A binder for this site on the Deinococcus antibiotic biosynthesis monooxygenase has to reconcile two kinds of chemistry. The site is mostly helical, with a short connecting loop, and its alanines, prolines and branched aliphatic side chains lie among charged and polar groups. Covering the nonpolar surface releases water, but any polar group covered along with it needs a new partner.

The target sequence is: MVISLGYVTVPAEHHAQVSQMLSDLAARTRAEQGCLDYRVSHDLEVPGRFTLVETWNSVADMQTHLALPHIGPAVEALHALGARDLSVTAYEAGDPMTML

The binder is an antibody Fv, and its starting sequences are: VH: QVQLQQSDAELVKPGASVKISCKASGYTFDSGIMHWVKQKPEQGLEWIGYIFASSDDTKYNEKFKGKATLTADKSSSTAYMQLNSLTSEDSAVYFCKMWFHEYWGQGTTLTVSS VL: DIVMTQSQKFMSTSLGNRVSVTCKASQNIGLGVAWFQQKPGQSPKTLIYSASVRYSGVPDRFTGSGSGTDFTLTINNVQSEDLAEYFCQQLHTYPTTFGGGTKLEIK

Predicted complex (target, then binder):
Amino acid sequence: MVISLGYVTVPAEHHAQVSQMLSDLAARTRAEQGCLDYRVSHDLEVPGRFTLVETWNSVADMQTHLALPHIGPAVEALHALGARDLSVTAYEAGDPMTML
Amino acid sequence: QVQLQQSDAELVKPGASVKISCKASGYTFDSGIMHWVKQKPEQGLEWIGYIFASSDDTKYNEKFKGKATLTADKSSSTAYMQLNSLTSEDSAVYFCKMWFHEYWGQGTTLTVSS
Amino acid sequence: DIVMTQSQKFMSTSLGNRVSVTCKASQNIGLGVAWFQQKPGQSPKTLIYSASVRYSGVPDRFTGSGSGTDFTLTINNVQSEDLAEYFCQQLHTYPTTFGGGTKLEIK
């Protein structure tokens, strides 16, 4: 199992548009092979910062997703809208443990 | 500044093989996806395939399976495309292109001549 | 495979005019089109992706429009440096495919 954390910050004038873009991307991505979950949230402390929390069956499934032909254009659209601090980091994860 | 530097033009005979290189500089090669594109004046542009530099995972256009083989060398930040069993139909300019960024190599001209 | 058709192979115009380059997909590809400029002896340069989003550094006079199957690149106030060939590409489904190109000549 793979857990991925993504971050992106955009200017205030683009918050609504980027929220919609990322919401649509998340919905499409949750239907993909090996995507276990894909969630986008606003950061409570940094205006315009989004956090992406992704769970994938495997690194291979995540790499297949990243190579889909619409993903490159989506990344470039974020840059055109003033995105900064864009990063995505994946971690190999063991079995889930219930803590609450 | 990201740059993609491709190997020099090649003049080869039918039936030979060639290996075209694409060296990335000014960018983290391991996080990239390298695409390859063929350009002929009469047939235009054709997508050949990609390689995921971090995992060596590849995808090919069915038209180029068996013709093209994509590899990558992380230590030199270089992607390679080998073309086998060359014919005059393989004469073209070949481009590499980095995915997630819009960087193109300068092109490598391949001439297959008897 | 999705066929991208650019029906105009050649176009001729004058400085300051508006031109439109068209591209038709053989099936619905949503907004999944990019546009490229290629000058003689050079590699392609990206102008537009996702049908209408300009790539960084592309002048405002380049605009993209359309969805589904019919797409247009419009060049307003044509400049001498716009002498090039223009290609569309679908980025909806692998294998990604290109239009045949439109050569713009400036008088």
């Amino acid at each position: 199992m793979v857990i991925s954390l993504g971050y992106v910050t955009v200017p205030a004038e683009h918050h609504a548009q980027v929220s919609q873009m990322l919401s649509d991307l998340a919905a499409r991505t949750r239907a993909e092979q090996g995507c276990l979950d894909y969630r986008v949230s606003h950061d409570l402390e940094v205006p315009g910062r989004f956090t992406l929390v992704e769970t994938w069956n495997s690194v291979a499934d995540m790499q297949t997703h990243l190579a889909l032909p619409h993903i490159g254009p989506a990344v470039e659209a974020l840059h055109a809208l003033g995105a900064r601090d864009l990063s995505v980091t994946a971690y190999e994860a063991g079995d889930p443990m219930t803590m609450l | 500044q990201v740059q993609l530097q491709q190997s020099d033009a090649e003049l080869v005979k039918p039936g030979a093989s060639v290996k075209i290189s694409c060296k990335a500089s000014g960018y983290t090669f391991d996080s990239g996806i390298m695409h390859w594109v063929k350009q002929k004046p009469e047939q235009g542009l054709e997508w050949i395939g990609y390689i995921f530099a971090s995992s060596d995972d590849t995808k090919y256009n069915e038209k180029f399976k068996g013709k093209a083989t994509l590899t990558a060398d992380k230590s030199s930040s270089t992607a390679y495309m080998q073309l086998n069993s060359l014919t005059s139909e393989d004469s073209a300019v070949y481009f590499c292109k980095m995915w997630f960024h819009e960087y193109w190599g300068q092109g490598t001209t391949l001439t297959v001549s008897s | 495979d999705i066929v991208m058709t650019q029906s105009q192979k050649f176009m001729s115009t004058s400085l300051g005019n508006r031109v439109s380059v068209t591209c038709k997909a053989s099936q619905n590809i949503g907004l999944g089109v990019a546009w490229f400029q290629q000058k003689p002896g050079q590699s392609p340069k990206t102008l537009i992706y996702s049908a209408s989003v300009r790539y960084s550094g592309v002048p405002d006079r380049f605009t993209g429009s359309g969805s589904g199957t019919d797409f247009t690149l419009t060049i307003n106030n044509v400049q001498s440096e716009d002498l090039a060939e223009y290609f569309c590409q679908q980025l909806h489904t692998y294998p990604t495919t290109f239009g045949g190109g439109t050569k713009l000549e400036i008088k």

None of these binders has been made or assayed, so every structure and outcome is a computed prediction. Binder residues carry the prefix HC for the heavy chain or LC for the light chain, and residues without a prefix belong to the target. Numbering is sequential along each chain and follows no antibody scheme. Each variant is compared with the parent sequence, meaning the best design up to that point.

Assuming the binder acquires LC V53L and LC Y94V, the complex is predicted to be far less stable. In the parent sequence, LC V53 in CDR-L2 rests against A77, while LC Y94 in CDR-L3 covers A67, L68 and P69 and hydrogen bonds to the A67 backbone. The variant cannot be placed reliably on the target, so its contacts are unknown and the loss cannot be divided between the substitutions. Neither is kept.

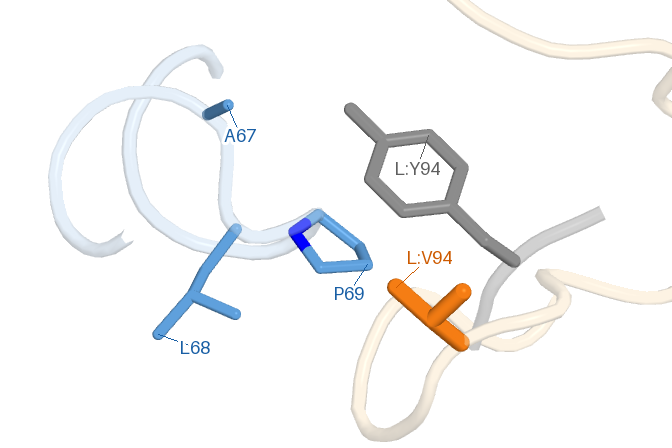
LC Y94V is shown beside A67, L68 and P69, with the old side chain in gray, the new one in orange and target residues in blue. The close-ups each come from a single predicted structure, whose polar contacts are dashed; the description keeps to bonds found in a majority of the models.

For LC Y49R with LC L91M, the computed verdict is neutral. At framework position LC 49, arginine keeps the tyrosine's contacts with P73 and E76 and its hydrogen bond to the E76 backbone, but leaves A77. LC M91 stays on P73, gives up P69 and forms a main-chain hydrogen bond with H70. CDR-H3 also picks up contacts with L66, E76 and H79. The exchanges appear to balance, and the parent sequence stands.

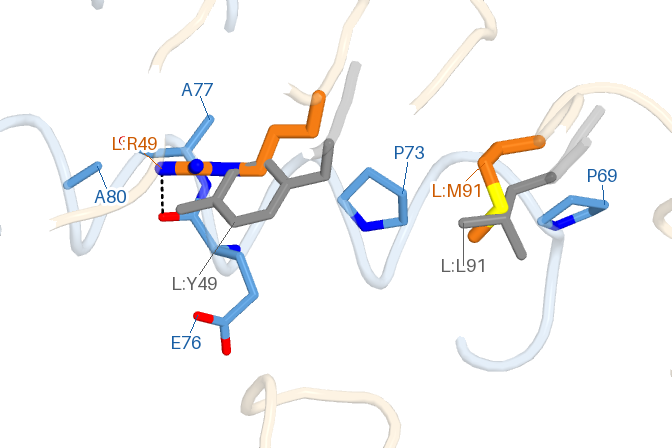
LC Y49R and LC L91M are shown with P69, P73, E76, A77 and A80.

Against the target, the LC G32D form is predicted to perform far better than the parent sequence. The CDR-L1 glycine has no lasting contact, whereas aspartate forms a salt bridge with R28. LC H92 also gains a hydrogen bond to R28, and HC F52 reaches A67. Giving the arginine a countercharge and a second polar partner probably accounts for the gain. LC D32 is carried forward.

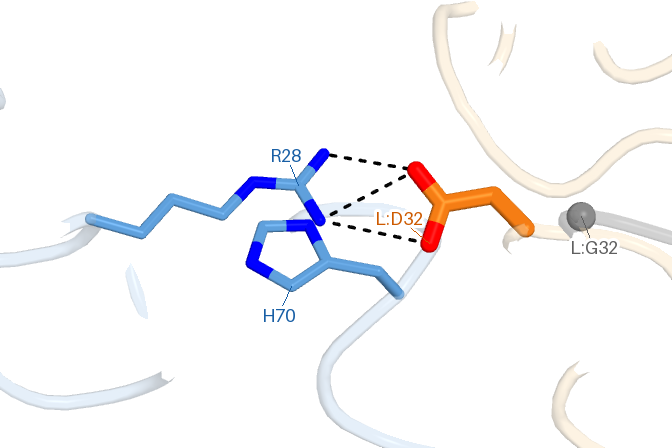
LC G32D is shown beside R28 and H70.

In the calculations, LC T93E leaves binding about unchanged. Threonine at this CDR-L3 position only grazes P69, and glutamate does the same. The added charge finds no partner on the target, which may be why it brings nothing, and it is not adopted.

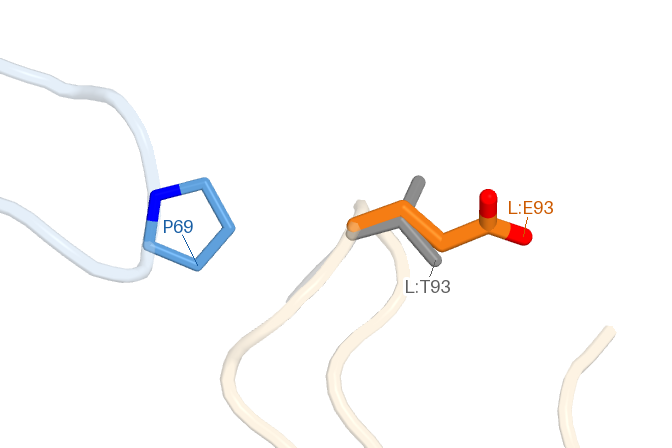
LC T93E is shown next to P69.

With LC D32E and LC Y94M, the complex is expected to be far less stable. Glutamate preserves the salt bridge and lies against R28, but the bond from LC H92 to that arginine disappears. Methionine holds only P69, losing the tyrosine's hydrogen bond and its coverage of A67 and L68. HC F52 also leaves A67, and LC T96 leaves P69. Either substitution could contribute, and both are dropped.

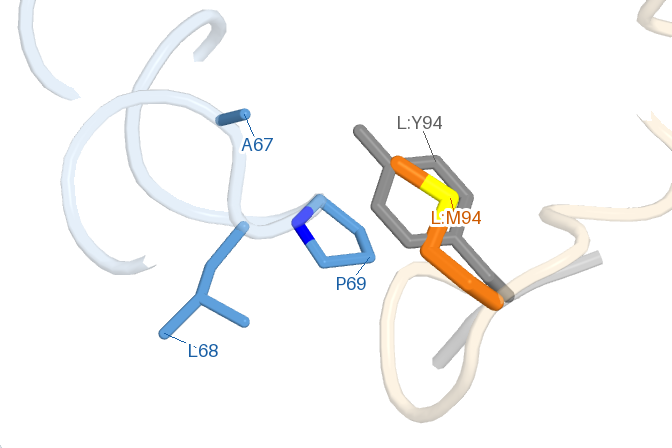
LC Y94M is shown with A67, L68 and P69.

For HC F100N with LC Y49H, the predicted verdict is a loss. The CDR-H3 phenylalanine lies across L66, I71, G72 and V75, while the small, polar asparagine merely brushes G72 and E76. LC H49 keeps P73 and trades E76 for A77. Elsewhere, LC Y55 meets E76, but HC F52 loses A67 and LC L91 loses P73. Uncovering the nonpolar patch is a plausible cause, though it is not isolated here. The parent sequence is retained.

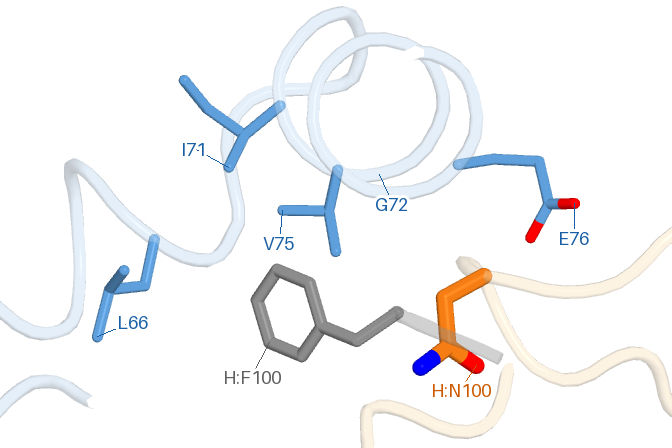
HC F100N is shown among L66, I71, G72, V75 and E76.

The HC H101G form is modelled as performing on a par with the parent sequence. This CDR-H3 residue hydrogen bonds to E76 through its backbone, which glycine can do just as well. The imidazole seems dispensable in this setting, but removing it gives no advantage, so histidine stays.

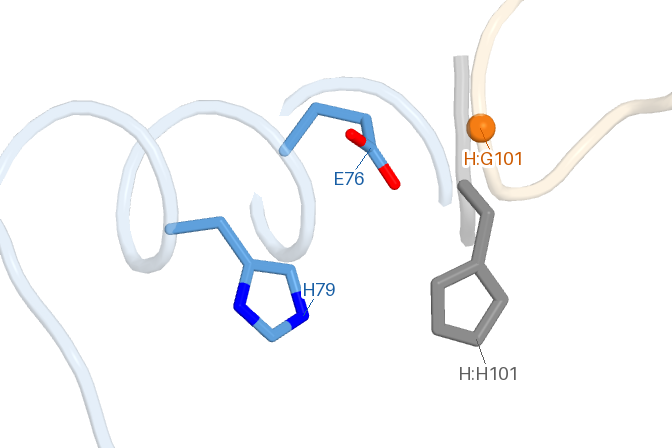
HC H101G is shown beside E76 and H79.

In the computational screen, HC H101R with LC Y94V is predicted to weaken binding greatly. Arginine keeps the backbone bond, adds a salt bridge to E76 and lies against E76 and H79. Valine, however, reaches only P69 and has no hydroxyl to offer the A67 backbone, and LC V53 loses A77. The missing tyrosine probably outweighs whatever the new ion pair supplies. Neither substitution goes forward.

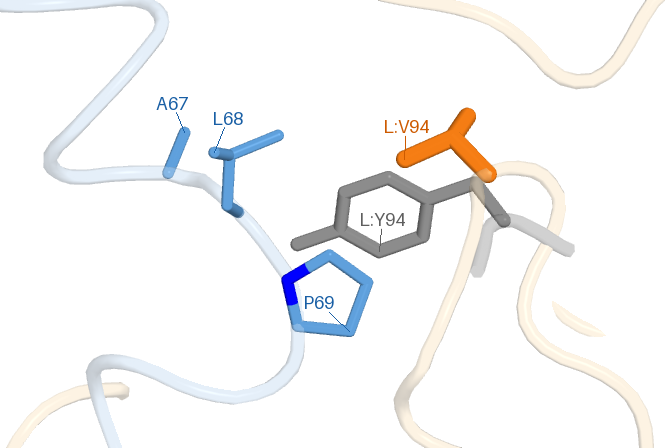
LC Y94V is shown against A67, L68 and P69.

If the binder takes on HC F100L and LC D32S, the modelled complex becomes far less stable. Leucine is nonpolar, yet retains only V75 from the patch that phenylalanine covers. Serine makes glancing contact with R28 and H70 and cannot form the salt bridge, while LC H92 now bonds to R28 through its backbone. Packing and charge pairing erode together, so their shares are unknown, and the variant is set aside.

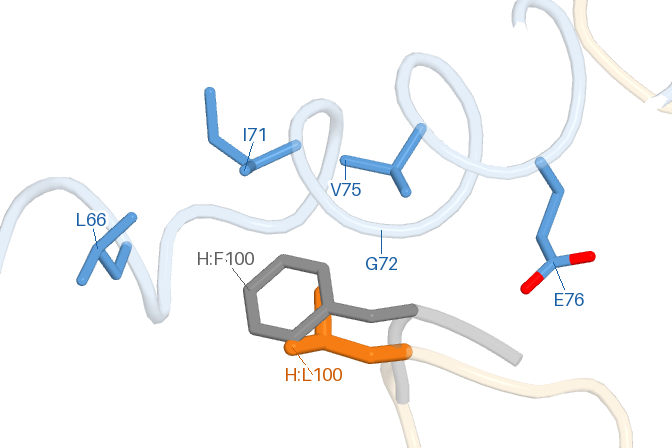
HC F100L is shown with L66, I71, G72, V75 and E76.

For LC D32E alone, the computed verdict is a loss. The salt bridge with R28 survives and glutamate adds contact with H70, but the hydrogen bonds from LC H92 to R28 and from HC H101 to E76 are gone. Since the charge is the same, the extra methylene probably disturbs the surrounding geometry. This loss is smaller than the one seen together with LC Y94M, suggesting that the methionine does harm of its own. Aspartate stays.

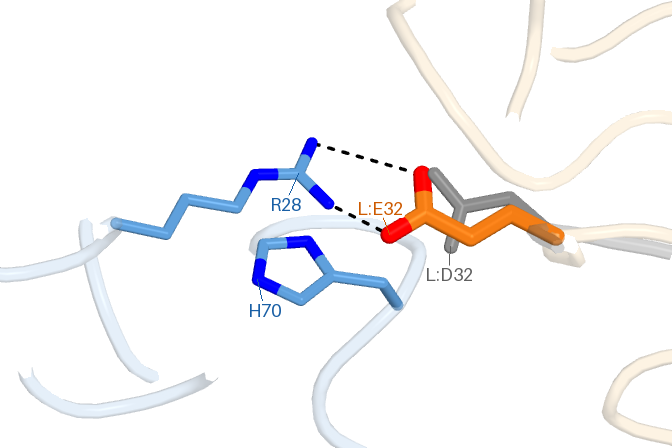
LC D32E is shown beside R28 and H70.

Against the target, the form carrying HC W99H and LC V53I is predicted to outperform the parent sequence. Tryptophan in CDR-H3 lies over P69, G72 and P73, whereas histidine sits against A67 and hydrogen bonds to the L66 backbone. LC I53 meets A77 just as valine does. The gain comes despite HC F52 leaving A67, LC L91 leaving P73 and HC H101 losing its backbone bond to E76. Satisfying a target backbone group may be worth more than the larger ring's coverage, but neither substitution is examined alone. Both join the parent sequence.

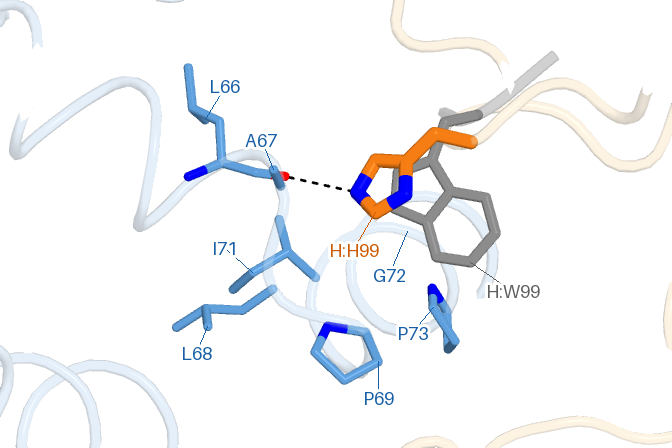
HC W99H is shown with L66, A67, L68, P69, I71, G72 and P73.

In the calculations, HC F100R with LC L91M weakens binding sharply. Arginine only skims G72, V75 and E76, giving up the phenylalanine's close fit, and HC F52 loses L66. LC M91 keeps the leucine's P69 contact and main-chain bond with H70, and adds P73. Because that methionine also appears in a neutral variant, the likelier cause is a flexible, charged side chain on a nonpolar patch. The pair is rejected.

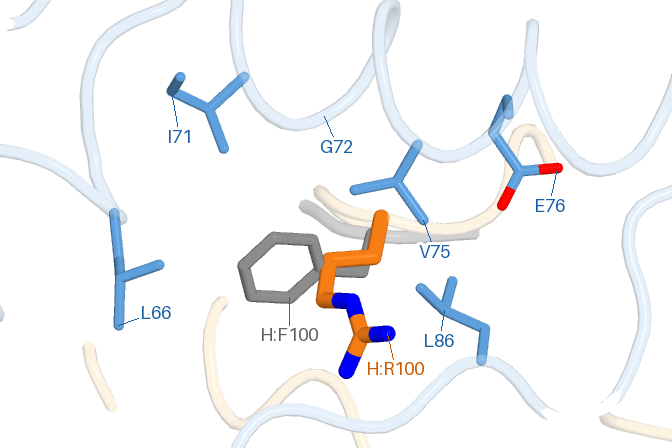
HC F100R is shown among L66, I71, G72, V75, E76 and L86.

Assuming the binder acquires HC F52W, the complex is predicted to be about as stable as before. The larger CDR-H2 ring keeps Q63 and L66 and extends to A67, while HC E102 comes against E76. The extra surface brings no evident benefit, and the contacts do not settle why. Phenylalanine remains.

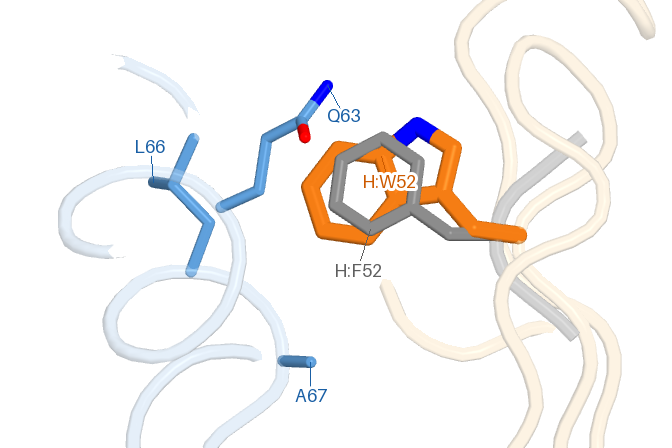
HC F52W is shown beside Q63, L66 and A67.

For HC Y50V with LC D32Y, the predicted verdict is a large loss. Valine in CDR-H2 gives up the tyrosine's contact with A67 and finds no other. LC Y32 lies against R28 and H70 but has no charge to pair with the arginine. HC F52 shifts from L66 to A67, and LC I53 gains M21 and L81. This new packing apparently cannot replace what the two positions lose, and neither substitution is kept.

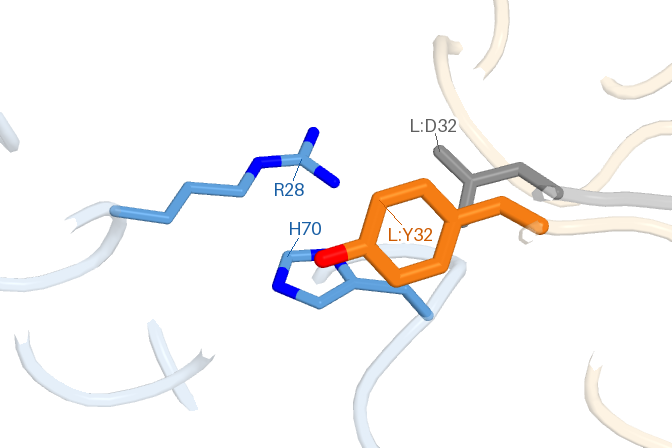
LC D32Y is shown with R28 and H70.

The LC L91N form is expected to perform about as well as the parent sequence. Asparagine retains P69 and the main-chain bond with H70, and also touches P73. LC I53 gains M21 and L81, while HC F52 loses L66 and LC T96 loses P69. A bond between backbones needs no particular side chain, which may explain why a polar residue is tolerated. Leucine is retained.

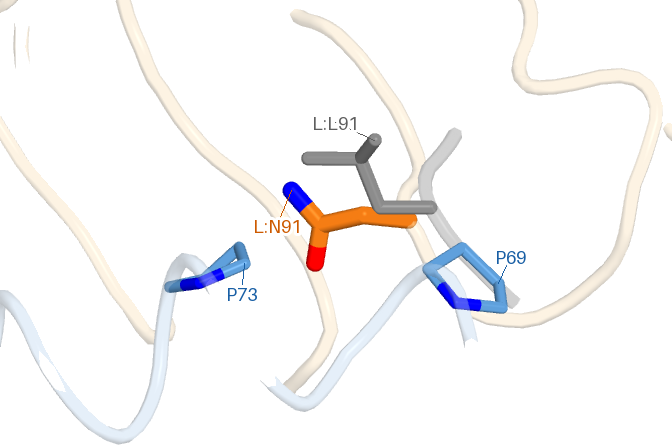
LC L91N is shown beside P69 and P73.

In the screen, LC Y94K is predicted to weaken binding greatly. Lysine touches P69 but loses A67, L68 and the hydrogen bond to the A67 backbone, with no contact changes elsewhere. This single substitution isolates the position. Lysine is long and can donate hydrogen bonds, so the tyrosine's advantage probably lies in a rigid ring that covers the loop while holding its hydroxyl in place. Tyrosine stays.

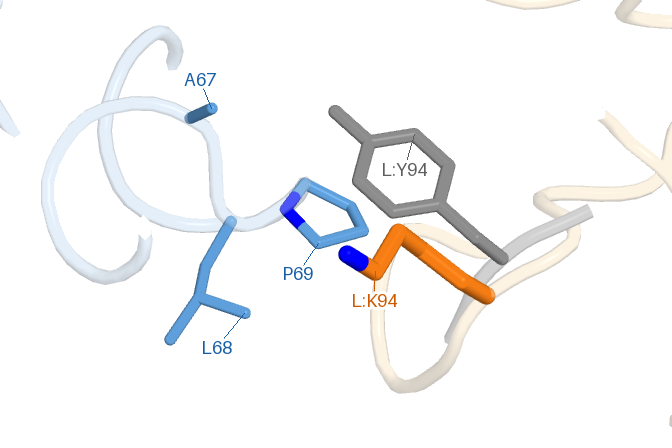
LC Y94K is shown with A67, L68 and P69.

With HC F52E and HC S54L, the modelled complex is about as stable as before. Glutamate keeps Q63 but loses L66, leucine gives up the serine's faint contact with Q63, and LC I53 picks up M21. Taken with the neutral tryptophan variant, this suggests that the interface depends little on the side chain at HC 52. The parent sequence is unchanged.

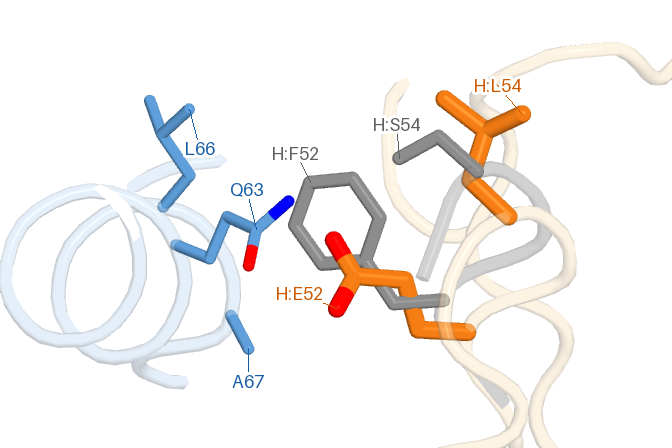
HC F52E and HC S54L are shown beside Q63, L66 and A67.

For HC D57M with HC H101G, the computed verdict is a gain. The CDR-H2 aspartate has no consistent contact, whereas methionine lies along Q63 and T64. HC G101 uses its backbone to maintain a hydrogen bond to E76. HC S55 gains a bond to Q63 and LC L91 regains P73, although HC F100 leaves L66. Glycine alone is neutral in an earlier parent sequence, so the methionine's packing is the likelier source, but a joint effect cannot be excluded. Both substitutions are kept.

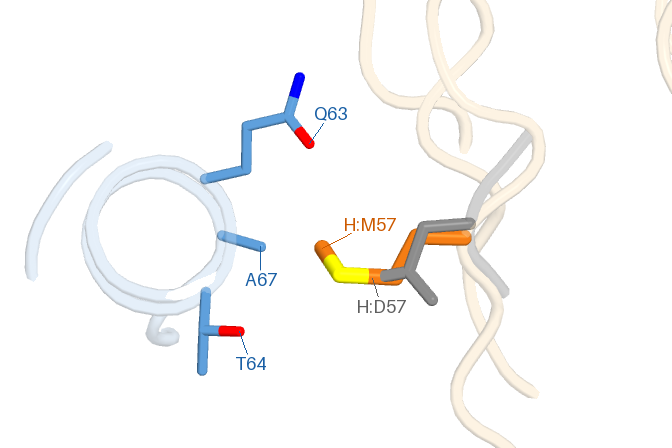
HC D57M is shown with Q63, T64 and A67.

The best design overall combines LC G32D, LC V53I, HC D57M, HC W99H and HC H101G. It is predicted to bind far better than the starting design, and its interface is modelled with confidence.

Its sequences are: VH: QVQLQQSDAELVKPGASVKISCKASGYTFDSGIMHWVKQKPEQGLEWIGYIFASSDMTKYNEKFKGKATLTADKSSSTAYMQLNSLTSEDSAVYFCKMHFGEYWGQGTTLTVSS VL: DIVMTQSQKFMSTSLGNRVSVTCKASQNIGLDVAWFQQKPGQSPKTLIYSASIRYSGVPDRFTGSGSGTDFTLTINNVQSEDLAEYFCQQLHTYPTTFGGGTKLEIK

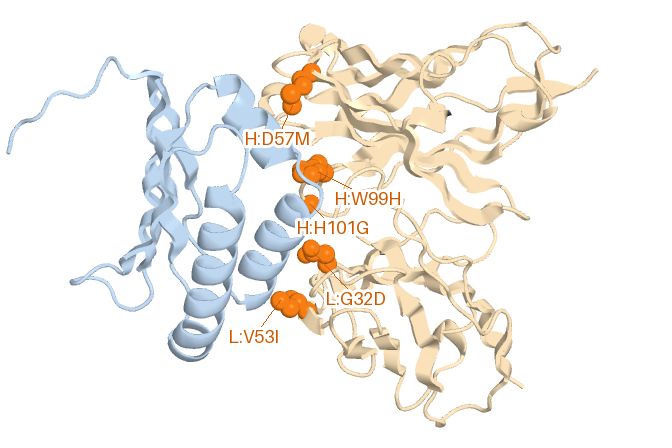
The whole final complex is shown with the target in pale blue, the binder in pale orange and the side chains that differ from the start as orange spheres.

The predictions favor a binder anchored at LC 32, LC 94 and HC 100. At LC 32 they favor aspartate, paired with R28 and supported by LC H92. The longer glutamate fares worse, and variants with uncharged serine or tyrosine there fare far worse. At LC 94 they favor tyrosine, covering A67 through P69 and bonding to the target backbone, since every variant that replaces it suffers a large predicted loss. At HC 100 they favor phenylalanine over I71, G72 and V75, although each replacement there comes with a second substitution.

Around these anchors, the predictions favor a histidine at HC 99 that bonds to the L66 backbone, together with isoleucine at LC 53 against A77. They also favor a methionine at HC 57 that reaches Q63 and T64, together with glycine at HC 101. Each of those gains belongs to a pair. HC 52, HC 54, LC 91 and LC 93 appear more permissive. The changes to avoid are lengthening or neutralizing the acid that faces R28, removing the tyrosine from the loop, and putting a smaller, polar or charged residue on the patch around V75. In these models, added contacts elsewhere do not make up for such losses.